Student: The target is a type II toxin-antitoxin system RelE/ParE family toxin from Actinomycetes. Its site is mainly a helix bearing charged and hydrophobic side chains, along with the stretch that follows it. The binder is an antibody Fv.

Target sequence: MSDTWRWEYDPDEAHVVAGLPSHLIGEVERIASELVDLATMGVDVTDLGKGPHPGVPGGLRRLGIGGDGWLYFLAMPRLRLIVITRVIPPYEDL

Starting design: VH: QVQLVQSGAEVKKPGASVKVSCKAFGYTFTLDLIHWVRQAPGQGLEWVGWILTDSSIINYAQKFQGRVTMTRDTSISTAYMELSRLRSDDTAVYYCARHIIGHYRLDIWGQGTMVTVSS VL: DIQMTQSPSSVSASVGDRVTIACRASESVSNYLNWYQQRPGKAPQLLIYVASNLESGVPSRFSGSGSGTDFTLTINSLQPEDFATYYCQQNANLRGTFGGGTKLEIK

How should I read the results?

Tutor: Structures and binding outcomes alike are computer predictions, with nothing measured. Antibody residues are marked HC or LC for the heavy or light chain, unmarked residues belong to the target, and numbering is sequential along each chain.

Student: HC Tyr104 lies against Arg30 and Glu34 and hydrogen-bonds to the Glu34 backbone. What does HC Tyr104→Asp do?

Tutor: This mutant is predicted to bind far worse than the start, which remains the running best. It cannot be placed reliably on the target. Aspartate probably gives up the ring's packing while bringing negative charge near Glu34 and Asp37.

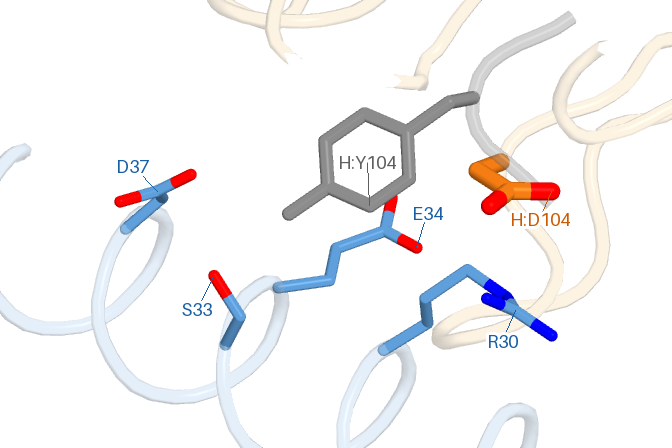
HC Tyr104→Asp, with the old side chain gray, the new one orange, and target Arg30, Ser33, Glu34 and Asp37 blue. Each close-up shows one of several predicted models, with close polar atoms joined by dashes; the text goes by what most predictions agree on, which may be fewer bonds.

Student: LC Leu94 nestles against Glu34, Asp37, Leu38 and Met41. What about LC Leu94→Arg?

Tutor: The predicted effect is strongly negative, and no dependable pose emerges. Despite the acids nearby, a long, charged side chain may fit badly against hydrophobic Leu38 and Met41.

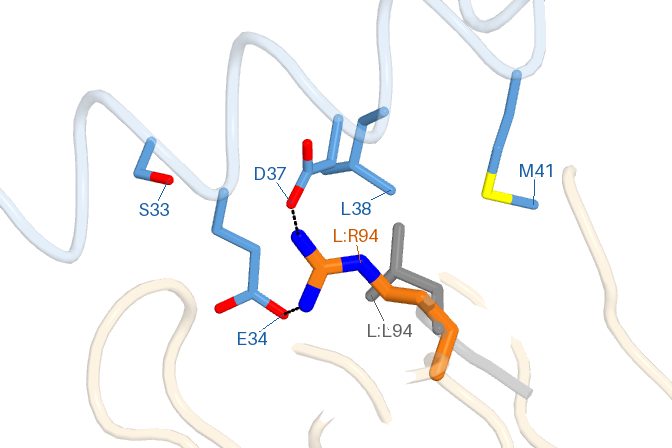
LC Leu94→Arg beside target Glu34, Asp37, Leu38 and Met41.

Student: HC Asp54 only grazes Asp47, Leu48 and Gly49. How does HC Asp54→Asn fare?

Tutor: It is a better predicted binder and becomes the running best. The asparagine hydrogen-bonds to the Asp47 backbone. Elsewhere, HC His99 gains packing with Glu34 and HC Tyr104 bonds to Asp37, while HC Leu31 leaves Leu63. The amide likely helps by supplying a hydrogen-bond donor and removing a negative charge beside Asp47.

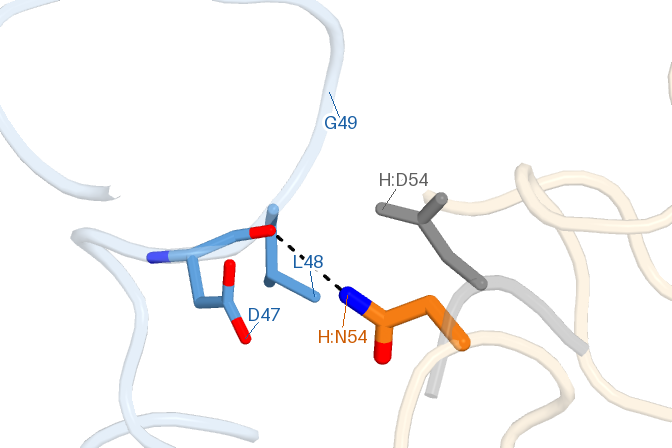
HC Asp54→Asn beside target Asp47, Leu48 and Gly49.

Student: HC Leu52 rests on Val43. What happens with HC Leu52→Trp?

Tutor: That mutant is predicted to bind much worse than the running best. Its placement is uncertain, so I can only infer that the bulky indole lacks room here.

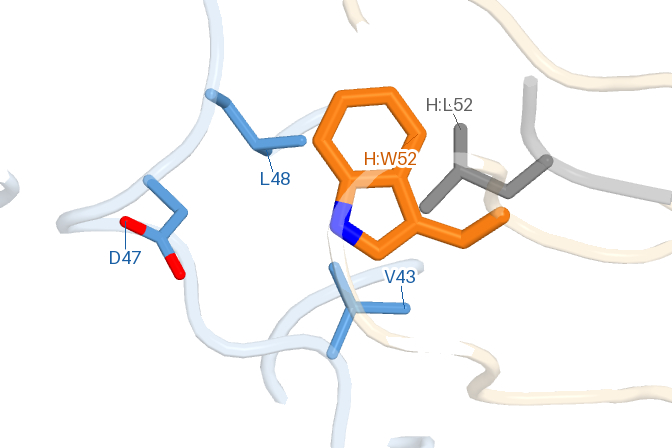
HC Leu52→Trp near target Val43, Asp47 and Leu48.

Student: And HC Leu52→Val, at the same contact with Val43?

Tutor: Predicted binding is about unchanged, so leucine stays. Valine no longer reaches Val43 and just brushes Leu48. The position seems to tolerate a smaller hydrophobic side chain much more readily than a larger one.

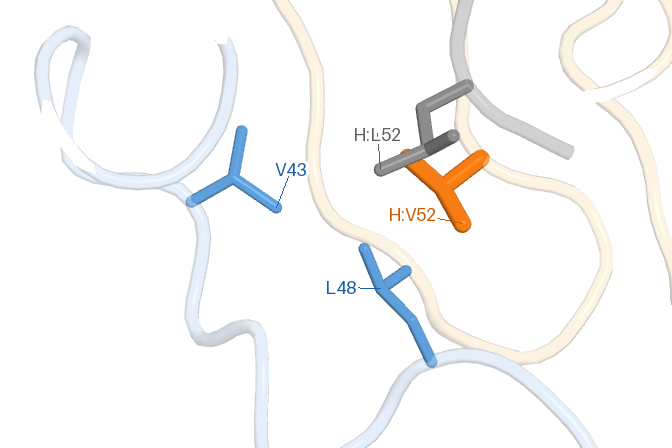
HC Leu52→Val with target Val43 and Leu48.

Student: HC Trp50 covers Leu38 and Met41. What does HC Trp50→Val give?

Tutor: A poorer predicted binder. Valine makes no lasting contact with the target. HC Asn59 also loses Met41, and HC Tyr104 and LC Leu94 lose their contacts with Asp37. The large ring probably both reaches the hydrophobic patch and steadies its neighbours.

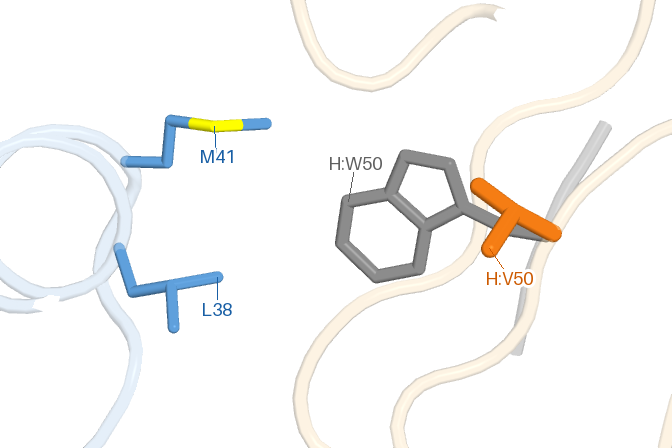
HC Trp50→Val opposite target Leu38 and Met41.

Student: In the running best, HC Tyr104 leans on Glu34 and hydrogen-bonds to Asp37 and the backbone of Ser33 and Glu34. What about HC Tyr104→Arg?

Tutor: It is predicted to bind far better, and the mutation is carried forward. Arginine forms a salt bridge with Asp37 and a hydrogen bond to Ser33, with packing and a backbone hydrogen bond at Glu34. HC Leu31 also gains Lys50, and HC Ile101 gains Leu63. A long, positive hydrogen-bond donor appears to suit this acidic face of the helix, consistent with the opposite result for aspartate.

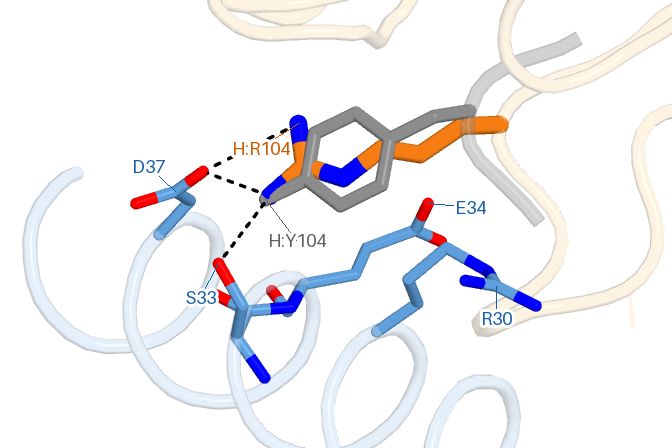
HC Tyr104→Arg among target Arg30, Ser33, Glu34 and Asp37.

Student: Back at the tryptophan over Leu38 and Met41, how does HC Trp50→Leu compare?

Tutor: It is a much poorer predicted binder than the running best. Leucine, like valine, has no stable hold on the target. HC Leu52 loses Leu48, and HC Arg104 loses its backbone hydrogen bond with Glu34. Hydrophobicity alone seems insufficient without tryptophan's reach and broad surface.

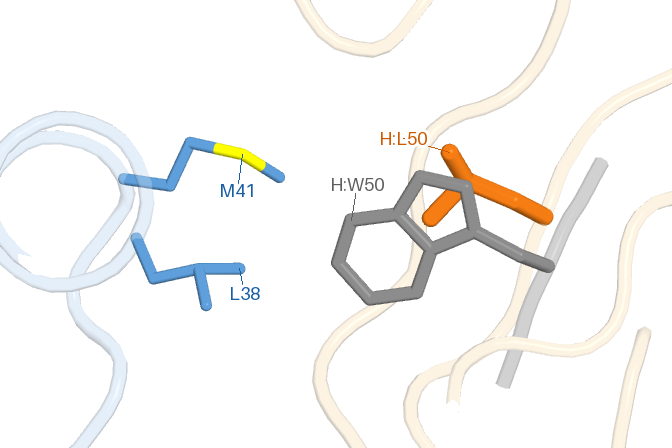
HC Trp50→Leu opposite target Leu38 and Met41.

Student: HC His103 touches Ile31, and HC Arg105 forms a salt bridge with Glu27. What if HC His103→Ser and HC Arg105→Tyr come together?

Tutor: The predicted effect is positive, and both join the running best. Serine makes a backbone hydrogen bond with Arg30, while tyrosine has no persistent target contact. HC Arg104 adds packing against Arg30 and a salt bridge with Glu34, though HC Leu31 loses Lys50. The loop may settle more favorably around HC Arg104, but neither mutation can be credited alone.

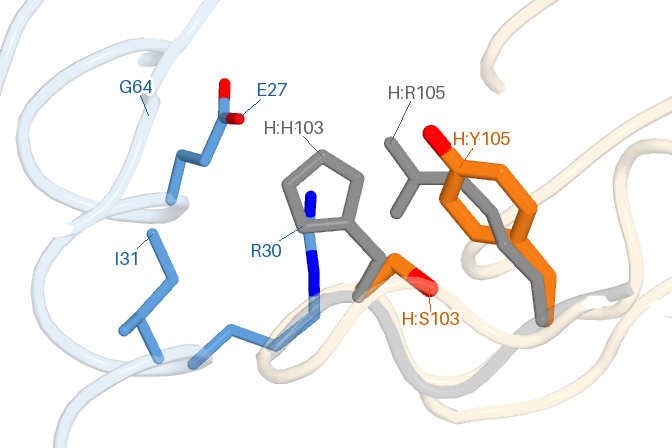
HC His103→Ser and HC Arg105→Tyr near target Glu27, Arg30 and Ile31.

Student: HC Gly102 has a backbone hydrogen bond with Glu34, and LC Val50 sits against Arg30. What comes of HC Gly102→Asn with LC Val50→Gln?

Tutor: This mutant is predicted to bind far worse, and its bound position is unclear. Crowding at the glycine or the loss of nonpolar packing on Arg30 could be responsible, and the pair doesn't separate them.

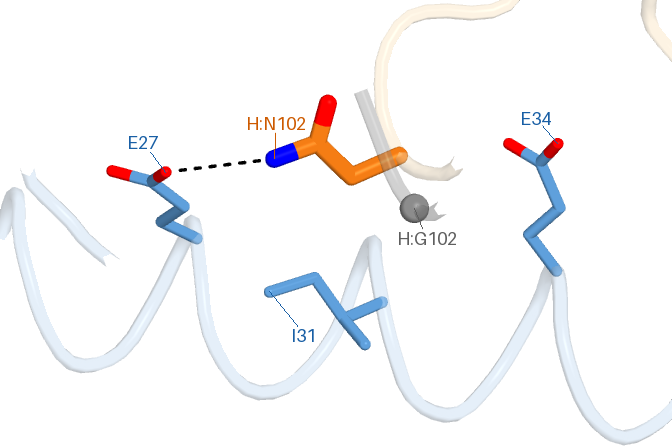
HC Gly102→Asn near target Glu27, Ile31 and Glu34.

Student: HC Ile101 contacts Leu63. What does HC Ile101→Trp do?

Tutor: Its predicted effect is strongly negative. Tryptophan reaches Leu35, Leu38 and Leu48, but HC Trp50 loses Leu38, HC Leu31 loses Gly49, and HC Asn54 loses its bond to the Asp47 backbone. The ring seems to win its contacts by displacing its neighbours.

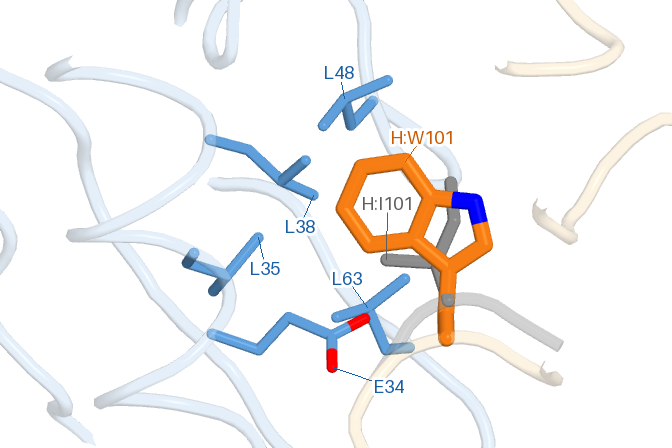
HC Ile101→Trp among target Leu35, Leu38, Leu48 and Leu63.

Student: HC Ser103 has that backbone hydrogen bond with Arg30. How about HC Ser103→Arg?

Tutor: The predicted effect is roughly neutral, so serine stays. Arginine bonds to the Gly66 backbone and HC Leu31 regains Lys50, while HC Arg104 loses its packing on Arg30 and LC Tyr32 its bond to Ser33. Gains and losses plausibly cancel.

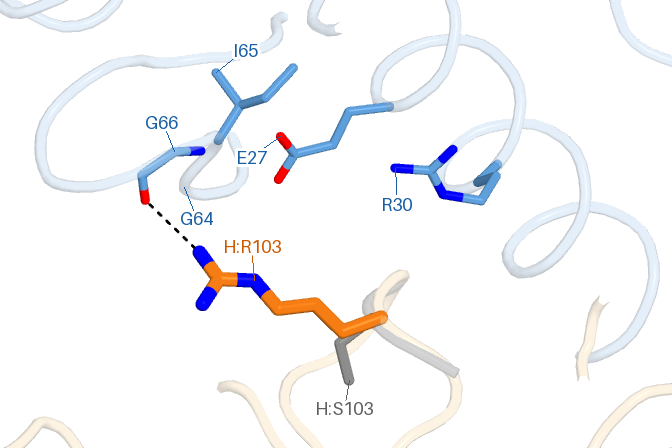
HC Ser103→Arg near target Glu27, Arg30 and Gly66.

Student: HC Arg104 lies along Arg30 and Glu34, hydrogen-bonds with Ser33 and Glu34, and forms salt bridges with Glu34 and Asp37. What happens with HC Arg104→Lys?

Tutor: It is a poorer predicted binder. Lysine keeps the packing and the Asp37 salt bridge, but loses the hydrogen bonds and the Glu34 bridge. Charge appears to be only part of the story, since arginine's flat guanidinium group can engage more partners than lysine's amine.

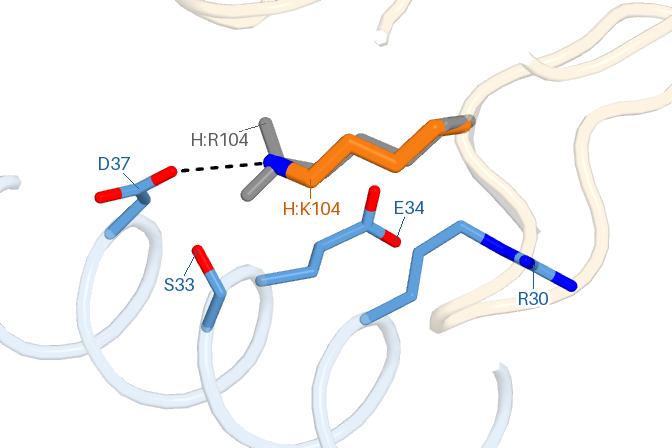
HC Arg104→Lys among target Arg30, Ser33, Glu34 and Asp37.

Student: Beside that arginine's network, LC Tyr32 rests on Arg30 and hydrogen-bonds to Ser33. What about HC Arg104→Leu with LC Tyr32→Ser?

Tutor: The mutant is predicted to bind much worse. Leucine retains packing against Arg30 and Glu34 but no polar bonds, and the new serine hardly reaches Arg30. HC Ser103 also loses its bond with Arg30. Stripping polar contacts from the helix is the likely cost, though each mutation's share is unknown.

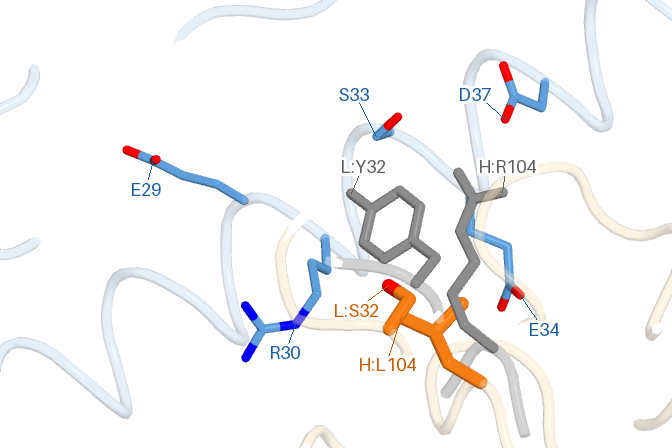
HC Arg104→Leu and LC Tyr32→Ser beside target Arg30, Ser33, Glu34 and Asp37.

Student: LC Leu94 now touches Glu34, Asp37 and Leu38. What does LC Leu94→Gly give?

Tutor: A far poorer predicted binder. Glycine only skims Met41, and HC Arg104 loses its backbone hydrogen bond with Glu34. Removing the side chain probably leaves a gap and loosens the loop. Taken with the arginine mutant here, this suggests a need for moderate hydrophobic bulk.

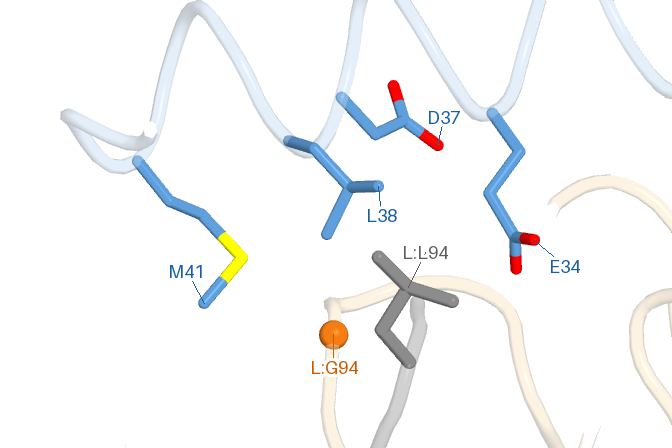
LC Leu94→Gly beside target Glu34, Asp37, Leu38 and Met41.

Student: HC Leu52 lies against Val43 and Leu48, while HC Arg104 engages Arg30, Ser33, Glu34 and Asp37. How do HC Leu52→Glu and HC Arg104→Asn fare together?

Tutor: The predicted effect is strongly negative, with no trustworthy pose to inspect. Glutamate would put a charge against hydrophobic residues, and short, neutral asparagine cannot form salt bridges. Either or both may explain it.

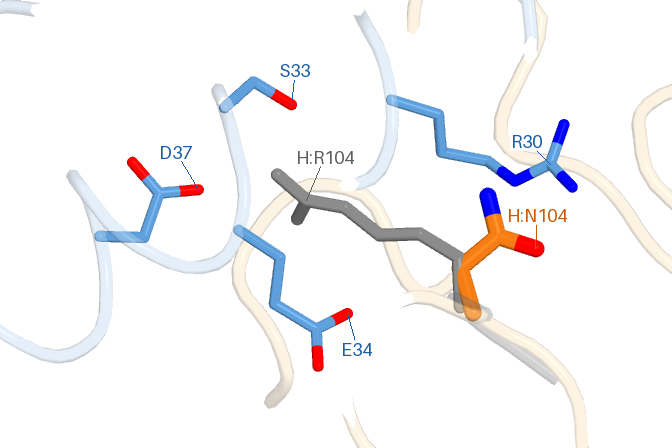
HC Arg104→Asn, laid onto the earlier design's pose, with target Arg30, Ser33, Glu34 and Asp37.

Student: What about HC Gly102→Gln, where glycine makes the backbone hydrogen bond with Glu34?

Tutor: It is predicted to bind far worse. Glutamine keeps that bond and meets Ile31, and packing appears elsewhere on Leu38, Met41 and Leu48. However, HC Asn54 loses its bond to the Asp47 backbone, and HC Ser103 and HC Arg104 lose their contacts with Arg30. A side chain here may shift the loop's fit, which would also agree with the mutant carrying asparagine at this position.

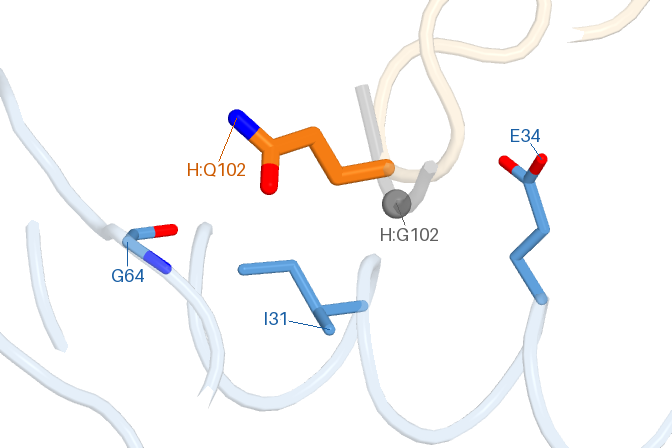
HC Gly102→Gln near target Ile31, Glu34 and Gly64.

Student: Which design is best overall?

Tutor: The one carrying HC Asp54→Asn, HC His103→Ser, HC Tyr104→Arg and HC Arg105→Tyr. It is a far better predicted binder than the start, and its interface is modelled with confidence.

Its sequence: VH: QVQLVQSGAEVKKPGASVKVSCKAFGYTFTLDLIHWVRQAPGQGLEWVGWILTNSSIINYAQKFQGRVTMTRDTSISTAYMELSRLRSDDTAVYYCARHIIGSRYLDIWGQGTMVTVSS VL: DIQMTQSPSSVSASVGDRVTIACRASESVSNYLNWYQQRPGKAPQLLIYVASNLESGVPSRFSGSGSGTDFTLTINSLQPEDFATYYCQQNANLRGTFGGGTKLEIK

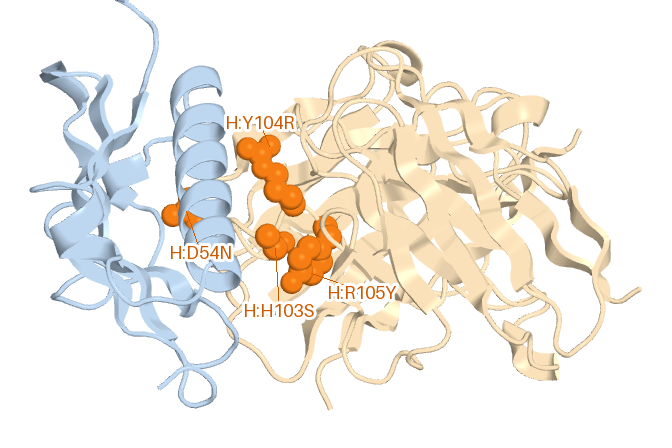
The whole final complex, with the target pale blue, the binder pale orange, and side chains that differ from the start as orange spheres.

Student: So what does this target want from a binder?

Tutor: The predictions favor arginine at HC 104, facing Ser33, Glu34 and Asp37, where even lysine falls short. Around it, HC His99 and HC Gly102 bond with Glu34, and LC Tyr32 and LC Val50 lie against Arg30. For the hydrophobic patch at Leu38 and Met41, they favor tryptophan at HC 50 with leucine at LC 94. Near Asp47, they prefer a neutral hydrogen-bond donor, asparagine, at HC 54.

Modest hydrophobic side chains suit HC 52, which takes leucine or valine, and HC 101, where isoleucine meets Leu63. Serine at HC 103 and tyrosine at HC 105 are favored as a pair, though HC 103 also accepts arginine.

The predictions argue against acids facing the target's acids, smaller side chains at HC 50, arginine or glycine at LC 94, tryptophan at HC 52 or HC 101, and replacing HC Gly102. Extra packing tends not to pay here when it disturbs the hydrogen bonds around it.